User: How does this starting nanobody sit on its target, a PPOX class probable F420-dependent enzyme from Actinomycetes?

Target: MTALPEAARALVDAPEFAVLATGERHQCVMWVGRDGDELFMVTKDFRRQARDVAADPRVSVVLYARDKPQHYARIEGVARLESEGATALMDRLALAYTGAPHVVADPAQETSRVVLRITPDKVAVYGSPR

Starting nanobody: QVQLQESGGGLVQAGGSLRLSCAASGSTISTYDVGWYRQAPGKLRELVAAIDDTGYTGYADSVKGRFTISRDNAKNTVYLQMNSLKAEDTAVYYCNAELILGYGLYDYWGQGTQVTVSS

This is the structural model for those sequences.
Amino acid sequence: MTALPEAARALVDAPEFAVLATGERHQCVMWVGRDGDELFMVTKDFRRQARDVAADPRVSVVLYARDKPQHYARIEGVARLESEGATALMDRLALAYTGAPHVVADPAQETSRVVLRITPDKVAVYGSPR
Amino acid sequence: QVQLQESGGGLVQAGGSLRLSCAASGSTISTYDVGWYRQAPGKLRELVAAIDDTGYTGYADSVKGRFTISRDNAKNTVYLQMNSLKAEDTAVYYCNAELILGYGLYDYWGQGTQVTVSS
């Protein structure tokens, strides 16, 4: 496990949008949060990024400052899928990105939600904050 | 806003087939993840099959080999082909479309369609 540099934590906490790379060539834009220096994302178990992580847990994440894209973090690590707590983390992400805690409340729907929890093992930060 | 309307349910004998449709209106769902869920009386709603925007599919173990999900983006419609139906497939079937894009989470449900499999 590698600690996140303060600049990388700031990009996550802003929040900036993350690009998640999974499998051979799949990339998608994700909401991202953190608990300490572990990253988390919420998806559904049938989504390609979840299926890719189940087959190969190696992932990379890029976050860049939207107003200064020369300032960015590249984070490599190992992802794991967790089904518990996905609804609560989705609520946290929705609040952070949209400003409103608007969450789908149907408990039966939540059986497909999964957490991608990412433990960083290589982190690079480029450029400087403003 | 997206509205979803399921159709194609009904009464069918065990071993038979049905094709469910989930037609979307109001906006295209070609970039959405679409899932079919089912809920039998007294049971929790469960995911049956799903298809993402790139055509990647997933199935519950109980339906693998019998059910096929597909999408027709030109018709803004997702299908569930259900073959070799069993009594335990009796449920209300719902479709769901979800997209996370930018500062938005978009998540829509249809009203459901009843499937009843008689032995």

Reply: All structures and binding outcomes here come from computation, not from experiments. Numbering runs sequentially along each chain, without an antibody scheme.

The binder faces a positively charged patch. Its Asp33 in CDR1 forms a salt bridge with target Arg47, while CDR2 lies against target Phe46, Arg48 and Arg51. In CDR3, Glu98 pairs with target Lys44 and Arg113, and Asp107 also pairs with Arg113. From the framework, Arg45 pairs with target Asp106 and Trp109 rests on target Gln109.

User: What happens with tyrosine in place of the binder's Ile100?

Reply: Computed binding goes down sharply. Ile100, in CDR3, has no steady contact with the target, yet the tyrosine design cannot be placed with confidence. The larger ring may not fit, although the contacts do not establish a cause.

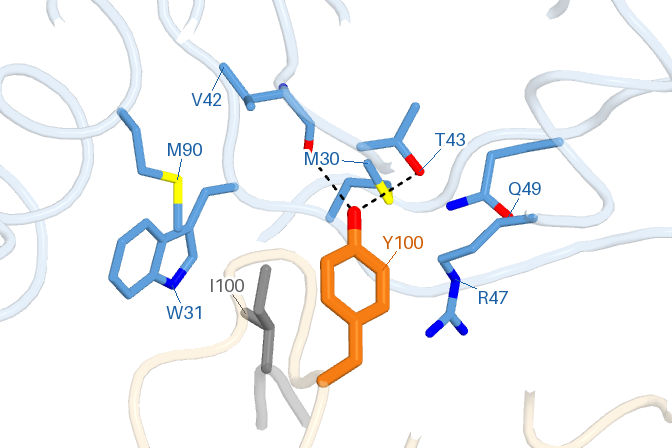
Tyrosine in place of Ile100, with the old side chain gray, the new one orange and target residues, including Trp31, Arg47 and Met90, blue. Dashes in these pictures mark polar contacts in a single prediction; only those that persist from model to model count as bonds in the text.

User: What about tryptophan in place of Glu98, with arginine in place of Tyr103?

Reply: Predicted binding is reduced. The pose shifts, and Trp98 lies against target Thr43 and Lys44 without glutamate's salt bridges. Further along CDR3, Arg103 keeps tyrosine's contact with target Phe17 and hydrogen-bonds to the backbone of target Tyr97, but sits near the target's positive Arg66. Lost charge pairing, new repulsion or both could be responsible.

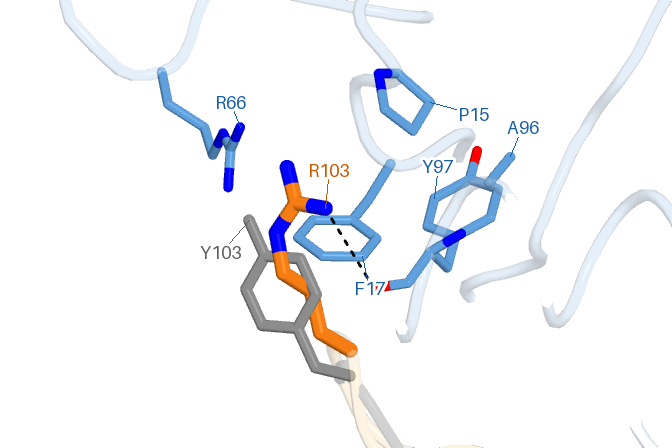
Arginine in place of Tyr103, with target Phe17, Arg66 and Tyr97.

User: And isoleucine in place of Leu105?

Reply: This mutation is predicted to impair binding. Leu105 in CDR3 only grazes target Trp31 and His102, whereas isoleucine settles against Trp31. These contacts do not explain the decline.

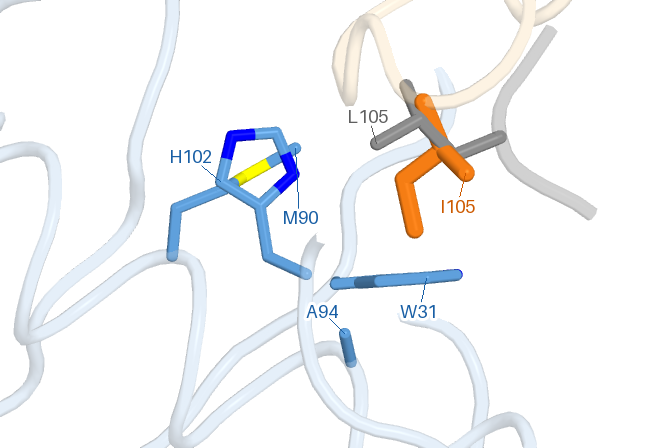
Isoleucine in place of Leu105, with target Trp31, Met90 and His102.

User: How does valine in place of Ala50 fare alongside tryptophan in place of Glu98?

Reply: The predicted effect is strongly negative. Ala50 in CDR2 originally touches target Phe46, and Glu98 pairs with target Lys44 and Arg113. With both enlarged, no reliable pose emerges. Crowding and loss of the negative charge are plausible causes that this design cannot separate.

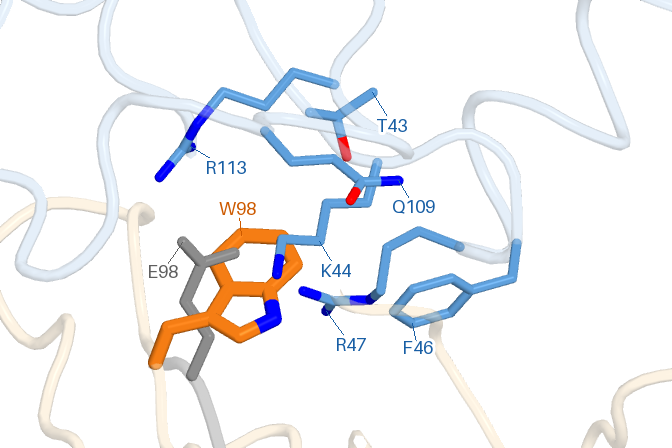
Tryptophan in place of Glu98, with target Lys44, Phe46 and Arg113.

User: What does leucine in place of Asp33 do, with tyrosine in place of Gly102?

Reply: Computed binding goes down. Leu33 still lies against target Phe46 and Arg47, but cannot form aspartate's salt bridge to Arg47. In CDR3, Tyr102 reaches target Trp31, where glycine has no lasting contact. This and other added contacts may be too little to repay the lost charge pair.

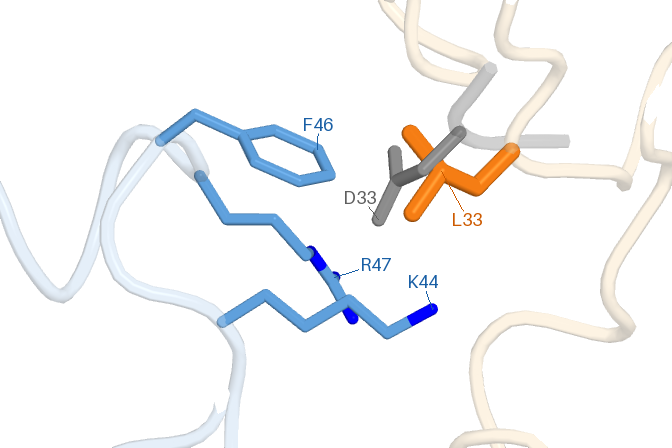
Leucine in place of Asp33, with target Lys44, Phe46 and Arg47.

User: What about asparagine in place of Asp52 and aspartate in place of Thr57?

Reply: Predicted binding is greatly reduced. In the starting CDR2, Asp52 hydrogen-bonds to the backbone of target Arg48, and the backbone of Thr57 bonds to target Arg51. The new design has no dependable pose despite keeping the same net charge, so the location of the charge may matter.

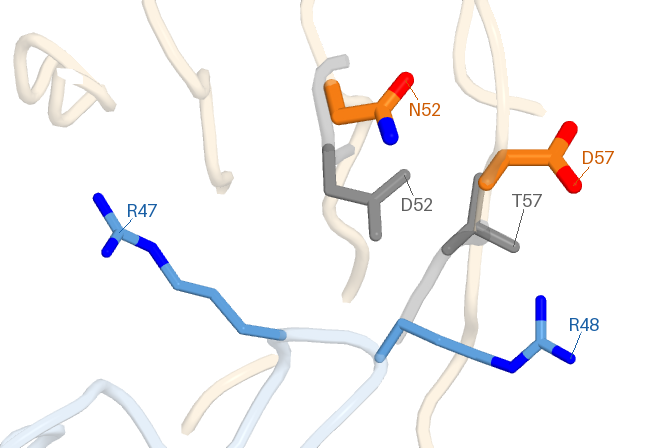
Asparagine in place of Asp52 and aspartate in place of Thr57, with target Arg47 and Arg48.

User: And asparagine in place of Asp52 with lysine in place of Thr57?

Reply: This pair is also predicted to be very harmful. Its placement is too uncertain to show whether those hydrogen bonds survive. Opposite charges at position 57 fare alike, which casts suspicion on the shared loss of Asp52, though both designs also lose threonine.

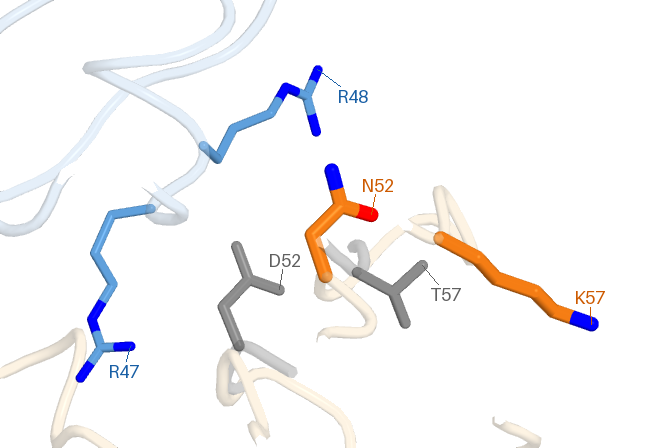
Asparagine in place of Asp52 and lysine in place of Thr57, with target Arg47 and Arg48.

User: What follows from arginine in place of Tyr56 and aspartate in place of Gly104?

Reply: Computed binding goes down steeply. Tyr56 in CDR2 rests against target Arg48 and Arg51, while Gly104 in CDR3 has no stable partner. The mutated binder finds no convincing position. Arginine could be repelled by those target arginines, and replacing glycine could restrict the loop's shape.

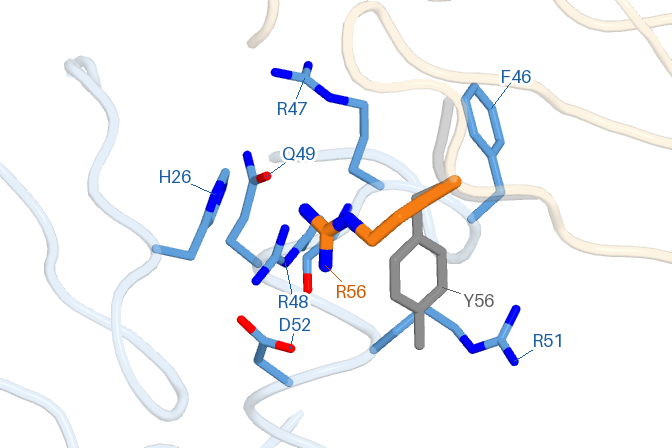
Arginine in place of Tyr56, overlaid on the earlier design's pose, with target Arg47, Arg48 and Arg51.

User: How about aspartate in place of Tyr56 and leucine in place of Tyr103?

Reply: The predicted effect is negative. Asp56 trades tyrosine's packing for salt bridges with target Arg48 and Arg51, and Leu103 touches target Trp31 instead of Phe17. Complementary charges are thus no guarantee of a gain, and the loss of either aromatic ring might outweigh them.

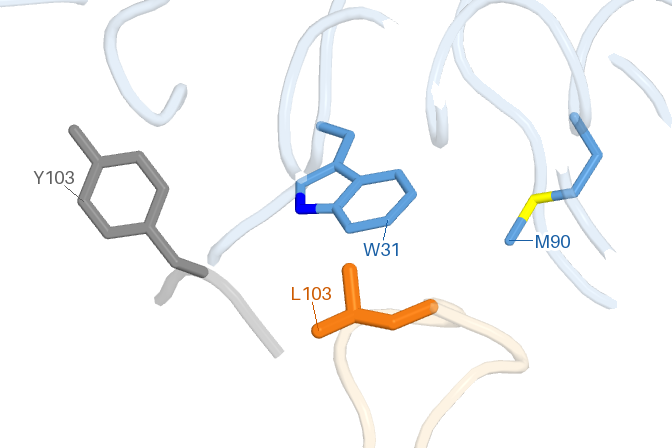
Leucine in place of Tyr103, with the old binder overlaid on the new pose beside target Trp31 and Met90.

User: What happens with lysine in place of Tyr56 and serine in place of Glu98?

Reply: The pair is predicted to impair binding severely, and no trustworthy pose results. Lysine brings positive charge to where tyrosine meets target Arg48 and Arg51, while serine removes the acid that pairs with target Lys44 and Arg113. Either could be a poor match for this basic surface.

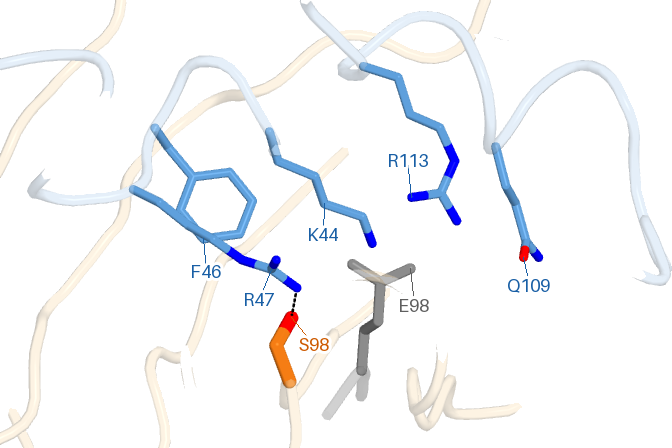
Serine in place of Glu98, with target Lys44, Gln109 and Arg113.

User: And phenylalanine in place of Asp52, on its own?

Reply: Predicted binding is much reduced, with no clear placement on the target. Phenylalanine's bulky, nonpolar side chain cannot reproduce the hydrogen bond to the backbone of target Arg48. Together with the asparagine designs, this suggests that the site prefers a small acid. The starting nanobody remains the best design so far.

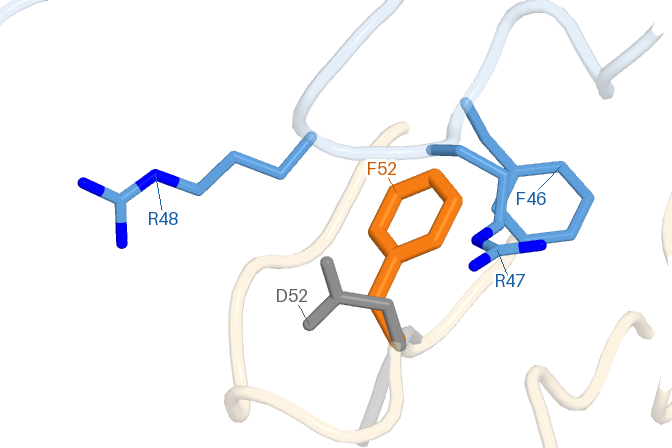
Phenylalanine in place of Asp52, overlaid on the earlier design's pose, with target Phe46, Arg47 and Arg48.

User: What about serine in place of Tyr56 and alanine in place of Glu98?

Reply: Computed binding goes up, making this the best design so far, and both mutations carry forward. Ser56 replaces tyrosine's packing with a hydrogen bond to target Arg48. Ala98 gives up the salt bridges and touches target Phe46. The pose shifts, and binder Leu105 now rests on target His102. Smaller side chains may let the binder settle differently, but neither mutation can be credited alone.

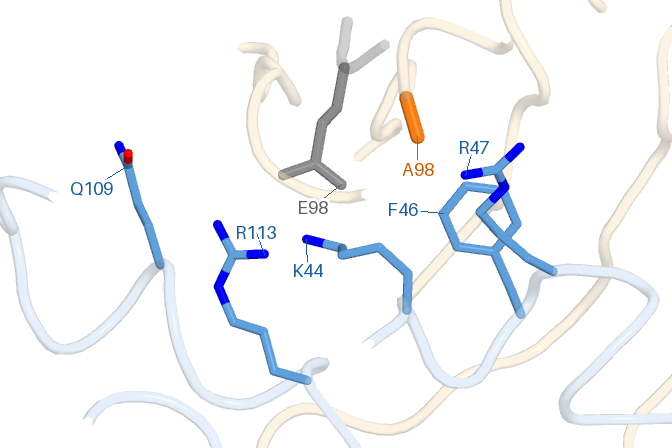
Alanine in place of Glu98, with target Lys44, Phe46 and Arg113.

User: On that design, what does serine in place of Asp107 do?

Reply: Predicted binding is greatly improved, and the serine is kept. Before the mutation, Asp107 forms salt bridges with target Lys44 and Arg113, whereas Ser107 hydrogen-bonds to target Gln109. The pose shifts again, and binder Asp33 gains a salt bridge with Lys44. Framework Tyr37 leaves target Asp45, Phe46 and Ser112 for the helical residues Ala108 and Gln109. The benefit may come from this wider rearrangement more than from serine's own bond.

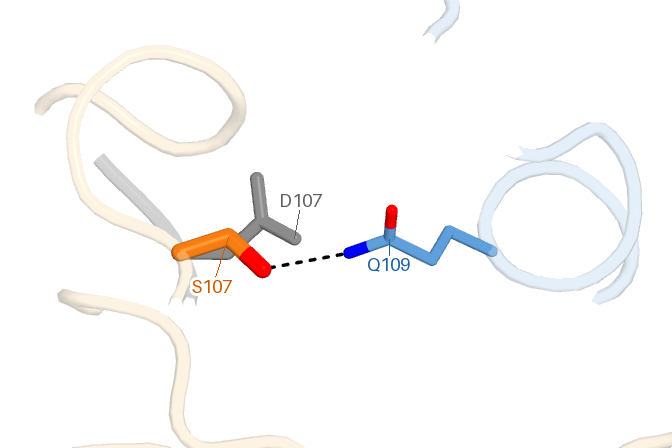
Serine in place of Asp107, with the old binder overlaid on the new pose beside target Gln109.

User: How does glutamate in place of Ala98 fare with isoleucine in place of Leu105?

Reply: The predicted effect is positive, and both join the best design so far. Where alanine only brushes target Lys44, the restored Glu98 pairs with Lys44 and Arg113 and hydrogen-bonds to Gln109. Leu105 has no steady contact in the preceding pose, but Ile105 lies against target Trp31 and Met90. Binder Ile100 joins that hydrophobic patch, and the backbone of binder Gly102 bonds to Trp31.

The same isoleucine mutation alone reduces predicted binding in the starting design. Its value may depend on the pose, or glutamate may supply the gain.

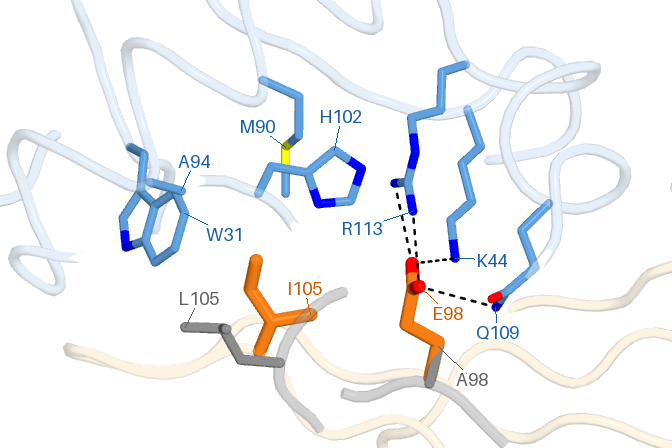
Isoleucine in place of Leu105 and glutamate in place of Ala98, with target Trp31, Lys44, Met90 and Arg113.

User: What about threonine in place of Ser56 and leucine in place of Glu98?

Reply: Computed binding goes down drastically, leaving no credible pose. In the best design so far, Ser56 touches target Arg48 and hydrogen-bonds to Arg51 and the backbone of Phe46. Threonine's extra methyl group might disturb that fit, and leucine cannot make Glu98's salt bridges or its hydrogen bond. Their separate effects are unknown.

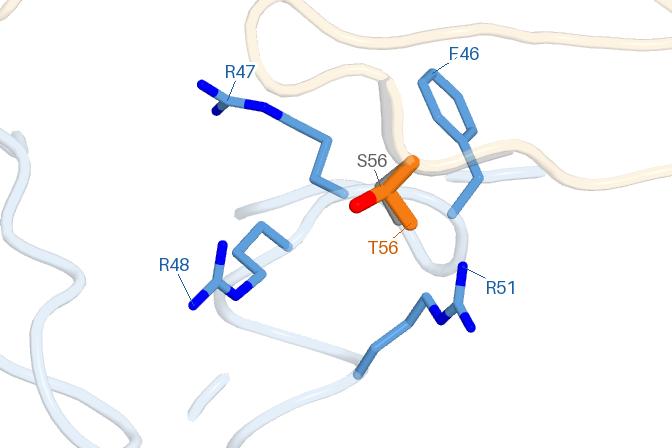
Threonine in place of Ser56, overlaid on the earlier design's pose, with target Phe46, Arg48 and Arg51.

User: And glutamate in place of Asp33 with valine in place of Thr54?

Reply: This design is predicted to impair binding. Glu33 retains the salt bridges to target Lys44 and Arg47 but loses its packing against Arg47. In CDR2, Val54 keeps threonine's contact with target Arg48 and adds His26. Elsewhere, binder Glu98 switches from target Arg113 to Arg47, binder Asp52 loses target Phe46, and binder Ile100 loses target Trp31. These disruptions may outweigh the new contacts.

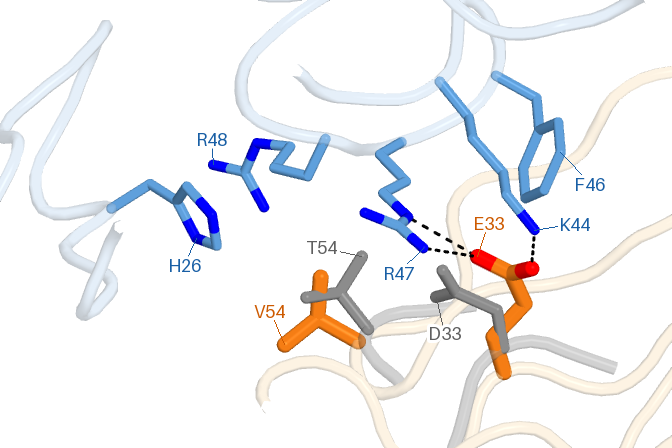
Glutamate in place of Asp33 and valine in place of Thr54, with target His26, Lys44, Arg47 and Arg48.

User: Which design comes out best overall?

Reply: It is the one with serine in place of Tyr56, isoleucine in place of Leu105 and serine in place of Asp107, with Glu98 restored. Its predicted binding is greatly improved over the start, and its interface is modelled with confidence.

Its sequence: QVQLQESGGGLVQAGGSLRLSCAASGSTISTYDVGWYRQAPGKLRELVAAIDDTGSTGYADSVKGRFTISRDNAKNTVYLQMNSLKAEDTAVYYCNAELILGYGIYSYWGQGTQVTVSS

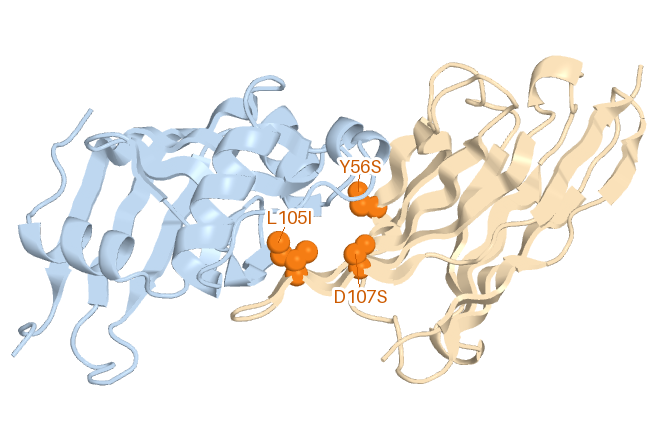
The whole final complex, with the target pale blue, the binder pale orange and side chains that differ from the start as orange spheres.

User: What does this target want from a binder?

Reply: The predictions favor precisely placed acids against the basic patch: binder Asp33 at target Lys44 and Arg47, Asp52 at the backbone of target Arg48, and, in the final pose, Glu98 at target Lys44 and Arg113. They also favor small hydrogen-bonding side chains, with Ser107 facing target Gln109 and Ser56 facing target Arg48 and Arg51. Only Ser107 shows its benefit in isolation.

Hydrophobic contacts complete the modelled interface. Binder Ile100 and Ile105 cover target Trp31 and Met90, Tyr103 meets target Phe17 and Tyr97, and the small Ala50 sits against target Phe46. Framework Tyr37, Arg45 and Trp109 engage the target around Asp106, Ala108 and Gln109.

The predictions argue against aromatic bulk at binder positions 52 and 100. Less certainly, because the evidence comes from paired mutations, they disfavor positive charge at 56, 57 or 103, large hydrophobic residues at 98, and replacing Asp33. They favor judging each contact within the whole pose, since giving up a salt bridge can accompany a better overall fit.